Nanobody designs against a DUF3783 domain-containing protein from Terrisporobacter sp.

Target sequence: MSFEKLNQSSISNINDRSCMIIVNFNKKECSMIKNIGRLVGIKDFIFVDSKSGKTIIKDILNDSISDDNEEVWTNKALIFNNITQLKINGFLDSLKKMKMARPLSAVVTDTTIDWTLNKLVYNLIQERQALKSGQTLNH

Starting nanobody, numbered sequentially along the chain: EVQLQASGGGLVQAGGSLRLSCAASRSISLFISMGWYRQAPGKQRELVASISSRGSTEYPDSVKGRFAISRDNAENTVYLQMNSLKPEDTAVYYCNTEGRFSVGFWGQGTQVTVSS

In silico complex, binder last:
């Protein structure tokens, strides 16, 4: 995957909604997220928790969200769709300045848009664990 | 969590050379790619060089043949050798990583100033 695509493709062309999916944040944190978003030019937010874990990312982006997942997990995640790398970096830097722990963070791609929220969060956890242990990730 | 420390910038005359370093706090073999970007005042940040975990490199035409990215997995460091520098290369240079699914990490910038 080339970095020329990074300049274009921090924005996936498979869904043109410019938004964030906000996972497992509490009410106070969600208010902070909205405020930071406004400052960096992100205005569209979808709030979910682990109950939506069986919903496919594509369906979340289309506001077709089910609450049928019985598995409970509390991991916090931010999922960016059609948002430039500059805005994403500015958002995450602002969270760091607010002394929030860096949440799991992903961009929607042509691969991940067909995943469930459960699967995406699981893979983000595995990536983070590999970083802690120094192990190489294979795809 | 992953910290990237960019260094090696400075003031150089046109035609000169600089070598930038980006040291990572974690193994760089964990990322699908690492890269260098630059941003001049009033302009958008642009790609300068990238290197994949497999060693493949890419450069925009504006720096191709003058800049070379390399990596040292043992030192967890990525380098940018900049030769034949021009005043238009003046910018803040940033290094970054890219994960397979996760948002990557960015370092703080290092200033490169090329005088005529």
């Amino acid at each position: 995957m080339s970095f020329e695509k990074l300049n274009q493709s921090s924005i996936s062309n498979i869904n043109d909604r410019s938004c964030m999916i906000i996972v497992n944040f509490n009410k106070k944190e969600c208010s902070m997220i909205k405020n930071i978003g406004r400052l960096v030019g992100i205005k569209d937010f979808i709030f979910v928790d682990s109950k939506s874990g069986k919903t496919i990312i594509k369906d979340i982006l289309n506001d077709s969200i089910s609450d049928d997942n019985e598995e409970v997990w509390t991991n916090k995640a931010l999922i960016f769709n059609n948002i430039t790398q500059l805005k994403i970096n500015g958002f995450l830097d602002s969270l760091k300045k607010m002394k929030m722990a860096r949440p799991l963070s992903a961009v929607v791609t042509d691969t991940t848009i067909d995943w469930t929220l459960n699967k995406l969060v699981y893979n983000l956890i595995q990536e983070r664990q590999a970083l802690k242990s120094g192990q190489t990730l294979n795809h | 969590e992953v910290q990237l420390q960019a260094s090696g910038g400075g003031l150089v005359q046109a035609g000169g050379s600089l070598r930038l370093s980006c040291a990572a706090s974690r193994s760089i073999s964990l990322f699908i790619s690492m890269g260098w970007y630059r941003q001049a005042p009033g302009k958008q940040r642009e790609l300068v060089a990238s290197i994949s975990s497999r060693g493949s490199t890419e450069y925009p035409d504006s720096v191709k043949g003058r800049f070379a990215i390399s990596r040292d997995n043992a030192e967890n460091t990525v380098y940018l050798q900049m030769n034949s520098l021009k005043p238009e290369d003046t910018a803040v240079y940033y290094c970054n990583t890219e994960g397979r699914f996760s948002v990557g990490f960015w370092g703080q910038g290092t200033q490169v100033t090329v005088s005529s």

Every structure and every effect on binding described here came from computation, not experiment.

Design 1. S50A/V103T changed the binder's Ser50 in CDR2, which lay against target Phe3, and Val103 in CDR3. The valine sat among target Phe80, Ile88, Leu92, Ser105 and Ala106, with its backbone hydrogen-bonded to Arg102 and Ser105. Predicted binding strength shrank relative to the parent sequence (the best so far, here the starting nanobody), which was kept. The variant could not be placed reliably on the target. Threonine has valine's shape but may have brought an unwelcome hydroxyl into a greasy pocket, although the two swaps were not separated.

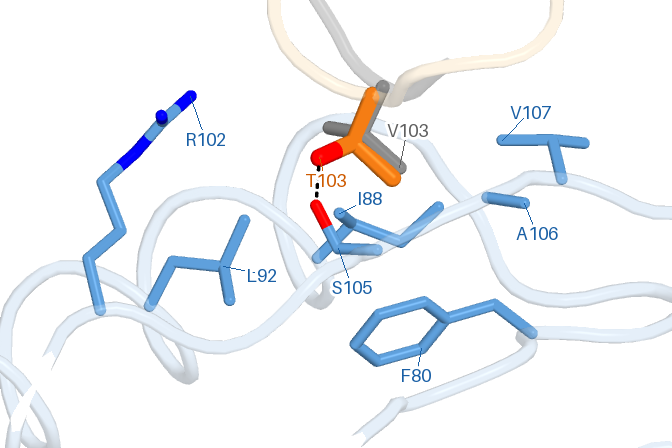
V103T among target Phe80, Ile88, Leu92 and Ser105, with the old side chain gray, the new one orange and target residues blue. Throughout, dashed lines are the polar contacts of just the one model drawn; the text follows the consensus of the predictions, so the two can differ.

Design 2. E58V replaced a CDR2 glutamate that hydrogen-bonded to target Ser2 but also lay near the like charge of Glu4. The predicted outcome for target engagement was essentially no change, so the parent stayed. Val58 had no lasting contact, and binder Phe101 lost its backbone hydrogen bond to target Glu127. Relief from charge repulsion may have offset the lost bonds.

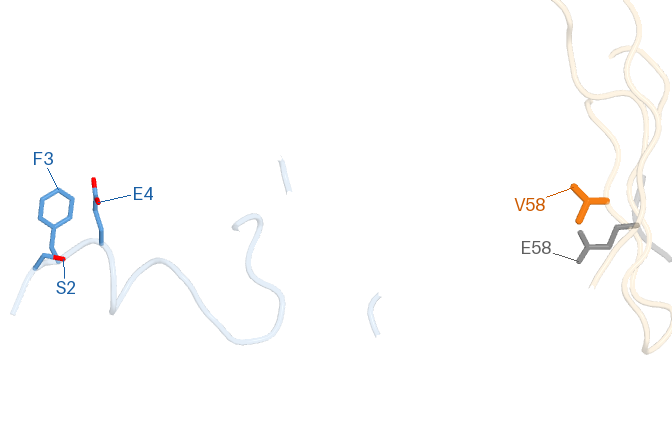
E58V beside target Ser2, Phe3 and Glu4.

Design 3. S50I put a larger, branched side chain in place of the CDR2 serine touching target Phe3. The variant's predicted affinity was similar to that of the parent sequence, and it was not carried forward. Ile50 made no consistent contact, which suggested that the serine's contact had been worth little.

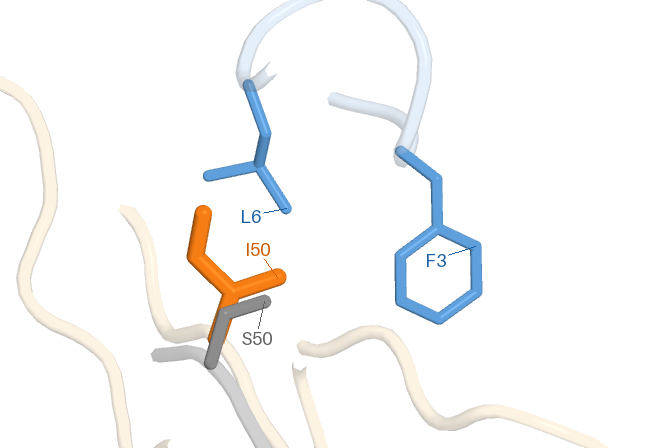
S50I near target Phe3 and Leu6.

Design 4. V103A shortened the CDR3 valine lodged among target Phe80, Ile88 and Leu92. The binder's predicted grip was greatly loosened, and the swap was discarded. No dependable binding position emerged. Alanine can make the same backbone bonds as valine, so the likely cost was an underfilled hydrophobic pocket, perhaps along with a weaker preference for the extended conformation that pairs with the target's strand.

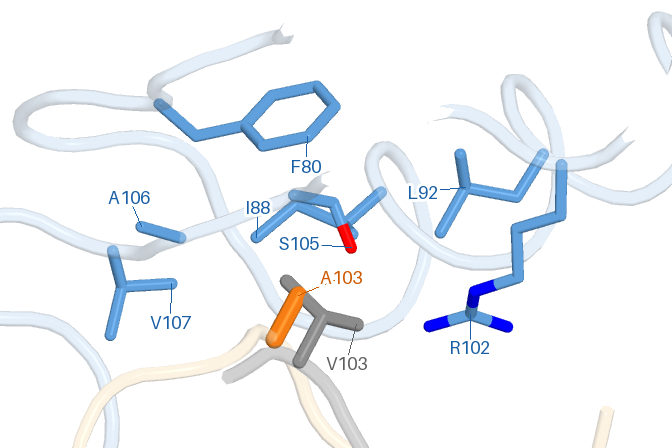
V103A with target Phe80, Ile88, Leu92 and Ala106.

Design 5. L30S/V103I made polar a CDR1 leucine that rested on target Leu131, and enlarged the pocket valine by a methyl group. The prediction was reduced binding, and the parent stood. The modelled complex was too uncertain to show contacts. Isoleucine may have crowded the pocket, serine may have given up useful hydrophobic contact, or both.

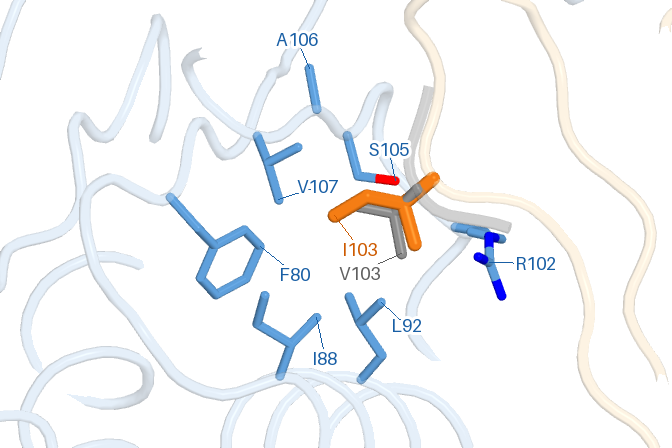
V103I with target Phe80, Ile88, Leu92 and Val107.

Design 6. I32V/F101Y trimmed Ile32 in CDR1, which had no regular target contact, and added a hydroxyl to Phe101 in CDR3. That ring lay against target Trp115 and Asn123, while its backbone bonded to Glu127. Predicted binding strength grew, and this became the parent sequence. The binder shifted on the target, and Tyr101 kept the old contacts while also reaching Thr112. Val32 stayed off the interface. The hydroxyl plausibly suited the polar rim around the tryptophan, though an indirect effect of Val32 could not be excluded.

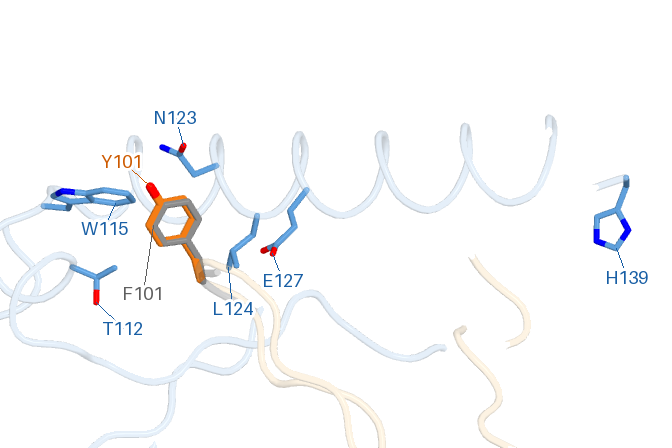
F101Y beside target Thr112, Trp115, Asn123 and Glu127.

Design 7. S53N/Y101F changed a CDR2 serine that lay clear of the target and reverted the tyrosine touching target Thr112, Trp115 and Asn123. The predicted outcome for engagement was a loss, so the tyrosine parent was retained. Phe101 no longer reached Thr112, binder Val2 came away from target Leu131, and Asn53 found no partner. This supported a role for the hydroxyl, although the reversion was not tested alone.

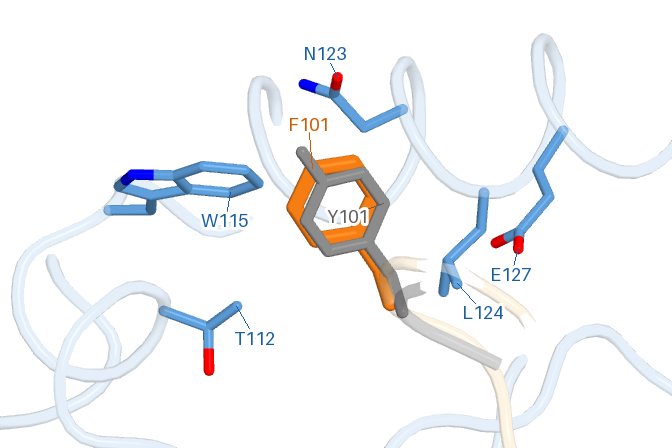
Y101F beside target Thr112, Trp115 and Asn123.

Design 8. S102T added a methyl group to a CDR3 serine that hydrogen-bonded to target Glu127 through both backbone and side chain. Predicted affinity was lower than for the parent sequence, which remained in place. Thr102 made the same bonds, so the contacts did not explain the decline.

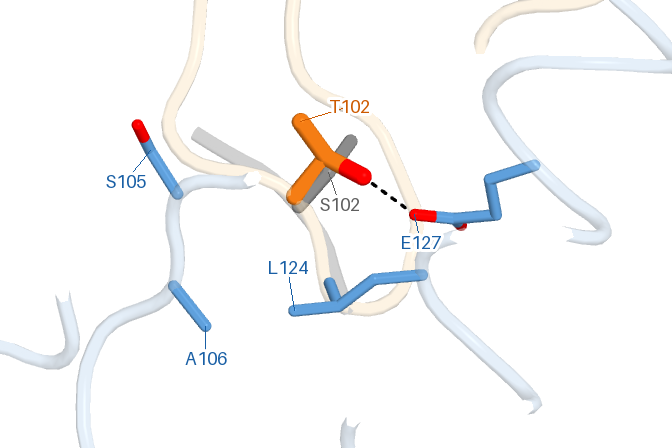
S102T with target Ser105, Leu124 and Glu127.

Design 9. R26Q/L30V altered CDR1, where Arg26 lay along and hydrogen-bonded to target Gln135, and Leu30 touched Ala130 and Leu131. The modelled grip stayed about as it was, and neither swap was kept. Gln26 lost the hydrogen bond but rested against Leu131 and Gln135, while Val30 held only Leu131. This edge of the interface seemed to tolerate modest changes that left Leu131 covered.

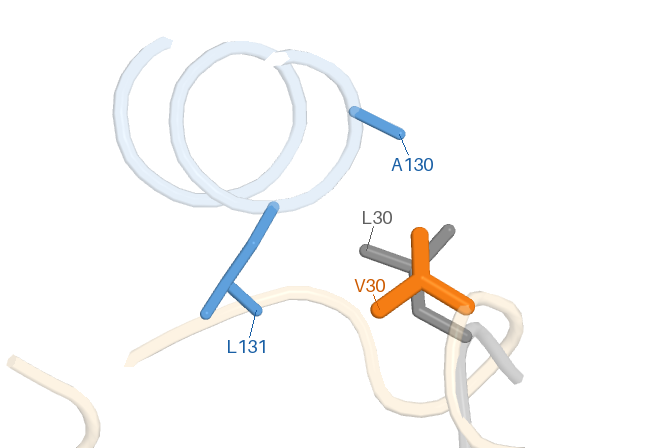
L30V next to target Ala130 and Leu131.

Design 10. S27D/G99K put charges at Ser27 in CDR1, which had no settled contact, and Gly99 in CDR3, which only grazed target Glu127. The prediction was sharply reduced binding, and both swaps were dropped. Asp27 found no partner, and Lys99 merely brushed Glu127 without forming a salt bridge. The binder moved, taking its Val2, Leu30 and Phe31 off target Leu131, while framework Lys43, Gln44 and Arg45 met target Asn82, Asn15 and Gln85, respectively. Either charge may have disturbed the hydrophobic cluster around Leu131, and the framework contacts apparently did not compensate.

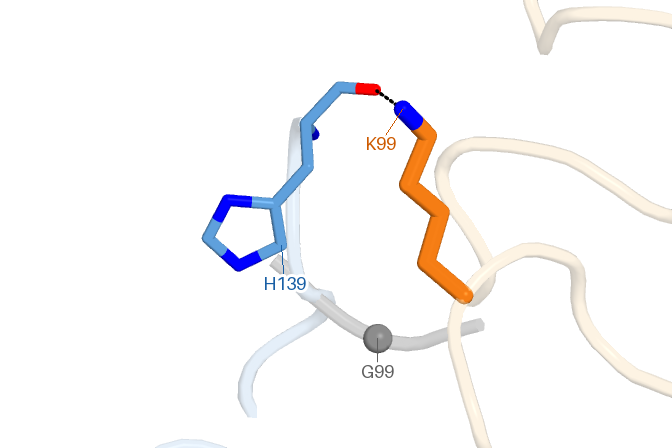
G99K near target His139, with the old binder laid onto the new pose.

Design 11. S102R placed a long, positive side chain where the CDR3 serine bonded to target Glu127. Predicted binding strength shrank greatly, leaving the parent unchanged. There was no trustworthy placement from which to read contacts. Although arginine could in principle pair with Glu127, it may have been too long and too charged for a site also bordered by target Leu124 and Arg128.

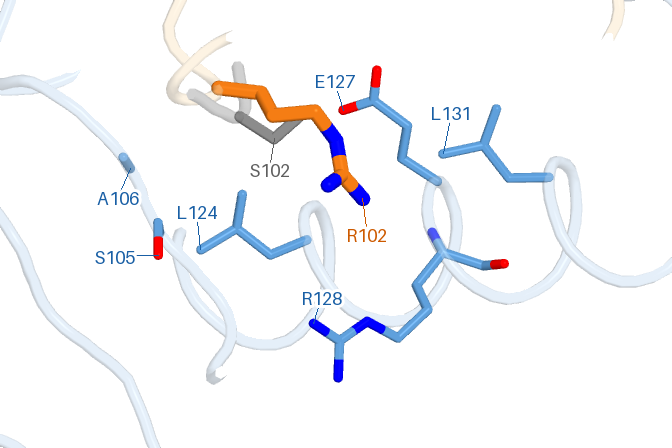
S102R among target Leu124, Glu127, Arg128 and Leu131.

Design 12. L30A/F105T shrank both the CDR1 leucine on target Ala130 and Leu131 and the CDR3 phenylalanine lying against target Arg102. The predicted outcome for engagement was a large loss, and the parent was kept. The model could not settle on a binding arrangement. Removing nonpolar surface at two separate sites was the likely cause, but the share of each swap was unknown.

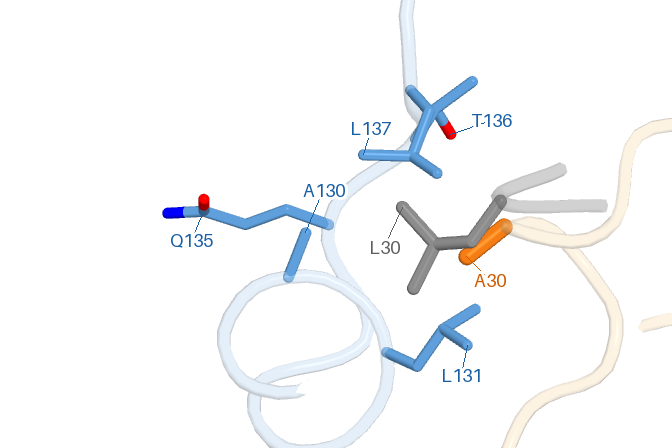
L30A near target Ala130, Leu131 and Gln135.

Design 13. G99L/S102T gave a side chain to the CDR3 glycine that skimmed target Glu127, and again put threonine in place of the serine bonded to that glutamate. Predicted affinity was higher, and the variant became the parent sequence. Leu99 settled against target Leu131, and Thr102 kept the serine's bonds. Binder Glu1 gained a salt bridge to target Arg128 and Tyr101 leaned on Glu127, while the backbones of Val103 and Gly104 let go of target Arg102. Since S102T alone had been unfavorable on the same parent, the gain pointed to G99L, probably because leucine could cover Leu131 as glycine and lysine had not.

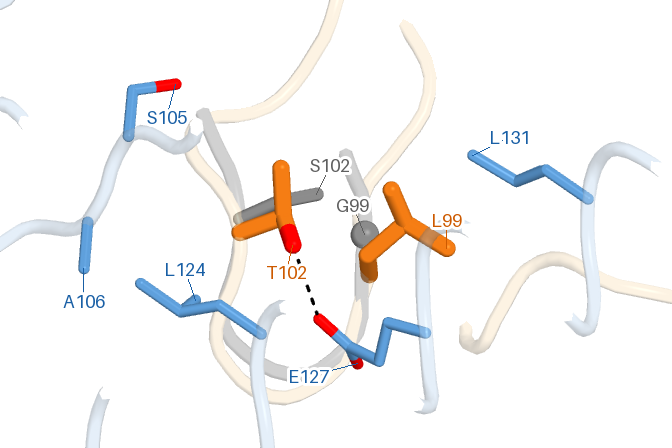
G99L/S102T with target Leu124, Glu127 and Leu131.

Design 14. S50Y/Y101M enlarged Ser50 in CDR2, by then out of contact, and replaced the CDR3 ring lying against target Thr112, Trp115, Asn123 and Glu127. The predicted grip was loosened, so neither swap went forward. Tyr50 touched target Met1. Met101 kept Trp115, Asn123 and the backbone bond to Glu127 and added Leu124, but missed Thr112. Binder Arg45 met target Leu86 and the backbone bonds to target Arg102 returned, while binder Phe31 left Leu131. A flexible methionine may have been a poor substitute for the flat ring, though Tyr50 could also have contributed.

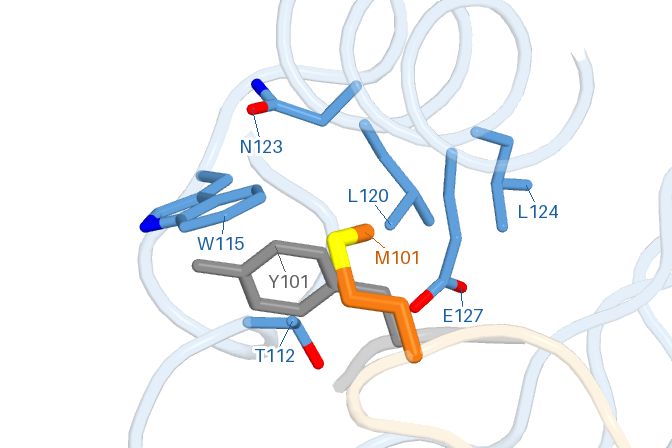
Y101M among target Thr112, Trp115, Asn123 and Leu124.

Design 15. S27T added a methyl group to a CDR1 serine in faint contact with target Gly134. The prediction was no real effect on binding, and the parent stayed. Thr27 fitted more closely against Gly134, but this small peripheral contact seemed to add little.

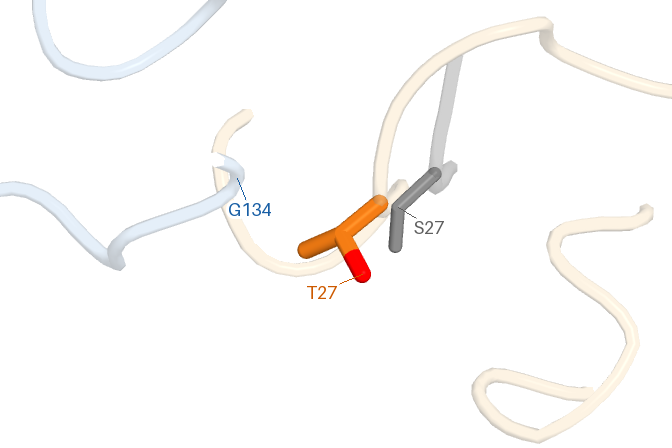
S27T next to target Gly134.

Design 16. T102L exchanged the CDR3 threonine, bonded to target Glu127 through side chain and backbone, for a nonpolar residue. Predicted binding strength grew, and this became the parent sequence. The binder shifted, and Leu102 nestled among target Leu104, Leu124, Glu127 and Arg128, keeping the backbone bond. Binder Val103 and Gly104 again bonded to target Arg102. The Glu1 salt bridge was lost, as were the contacts of Tyr101's side chain with Glu127 and of Val103 with Phe80. Filling this largely hydrophobic hollow was probably worth more than a hydroxyl bond: serine and threonine had been too short to do it, and arginine carried a charge.

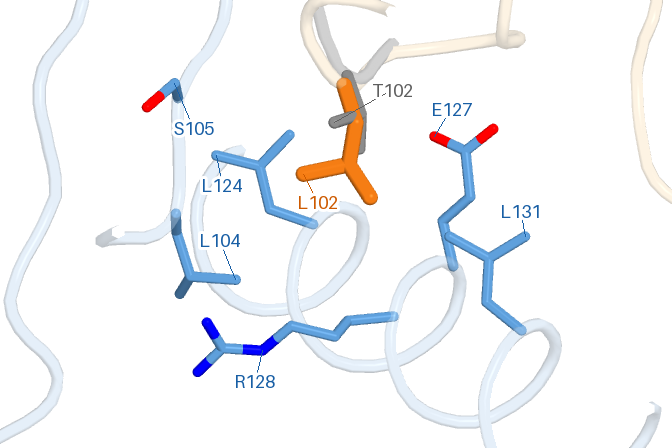
T102L among target Leu104, Leu124, Glu127 and Arg128.

Design 17. Y101E put an acid in place of the CDR3 tyrosine touching target Thr112, Trp115 and Asn123. The predicted outcome for engagement was a severe loss, and the swap was rejected. No convincing complex was obtained. Glutamate probably both forfeited the ring's packing surface and brought a negative charge close to target Glu127.

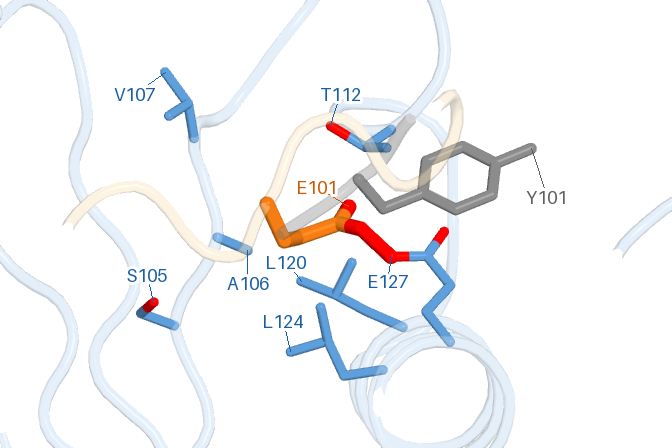
Y101E near target Thr112, Leu120, Leu124 and Glu127.

Design 18. R100H/V103N changed Arg100 in CDR3, whose backbone bonded to target Glu127, and the valine seated against target Ile88, Leu92, Ser105 and Ala106. Predicted affinity was far lower than for the parent sequence, which was retained. The binder's position was left uncertain. A polar amide in the hydrophobic pocket was the likelier cause, given the sensitivity of position 103 in design 4, but His100 was never tested separately.

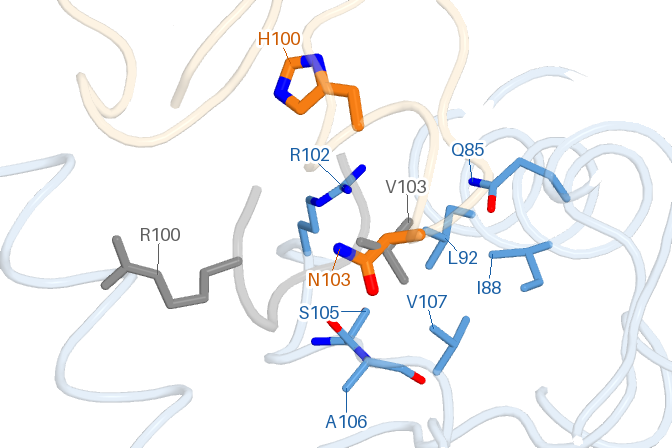
R100H/V103N with target Ile88, Leu92, Arg102 and Ser105, the variant laid onto the earlier design's pose.

The best overall was design 16, carrying I32V/G99L/F101Y/S102L relative to the start. It had a confidently modelled interface and was predicted to bind far better than the starting nanobody.

Final sequence: EVQLQASGGGLVQAGGSLRLSCAASRSISLFVSMGWYRQAPGKQRELVASISSRGSTEYPDSVKGRFAISRDNAENTVYLQMNSLKPEDTAVYYCNTELRYLVGFWGQGTQVTVSS

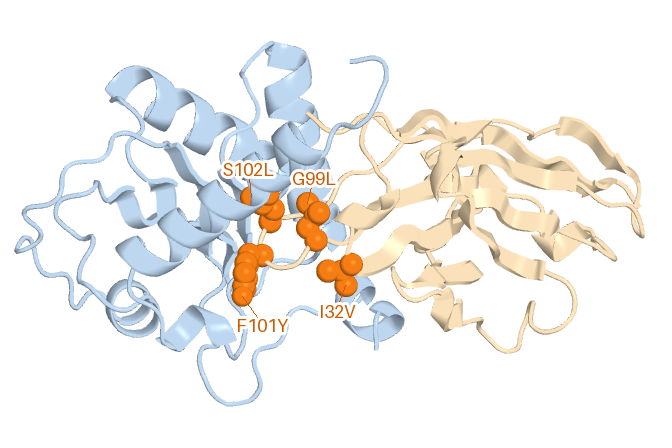
The whole final complex, with the target pale blue, the binder pale orange and side chains that differ from the start as orange spheres.

For this target, the predictions favored an interface carried by binder residues 99 to 106, with side chains filling hydrophobic sites and the backbone bonding to target Glu127, Ser105 and Arg102. Position 103 did best with valine, against target Ile88 and Leu92, and every design that replaced it fared worse. Position 102 favored leucine, reaching target Leu104 and Leu124, over a small hydroxyl side chain. Position 101 favored tyrosine, spanning target Thr112, Trp115 and Asn123. Leucine at 99 joined binder Leu30 and Phe31 in covering target Leu131, and valine at 30 was tolerated alongside R26Q.

In the final model, further support came from binder Phe105 on target Arg102, Trp106 on Gln85 and Asn89, Leu47 and Pro60 on Phe3, and a salt bridge from Glu98 to Lys5, none of which was tested alone. Single swaps at binder positions 27, 50 and 58 made little difference. The predictions argued against shrinking Val103, or placing glutamate at 101 or arginine at 102. Less certainly, because the swaps came in pairs, they also disfavored polar or larger residues at 103, lysine at 99, and very small side chains at 30 or 105.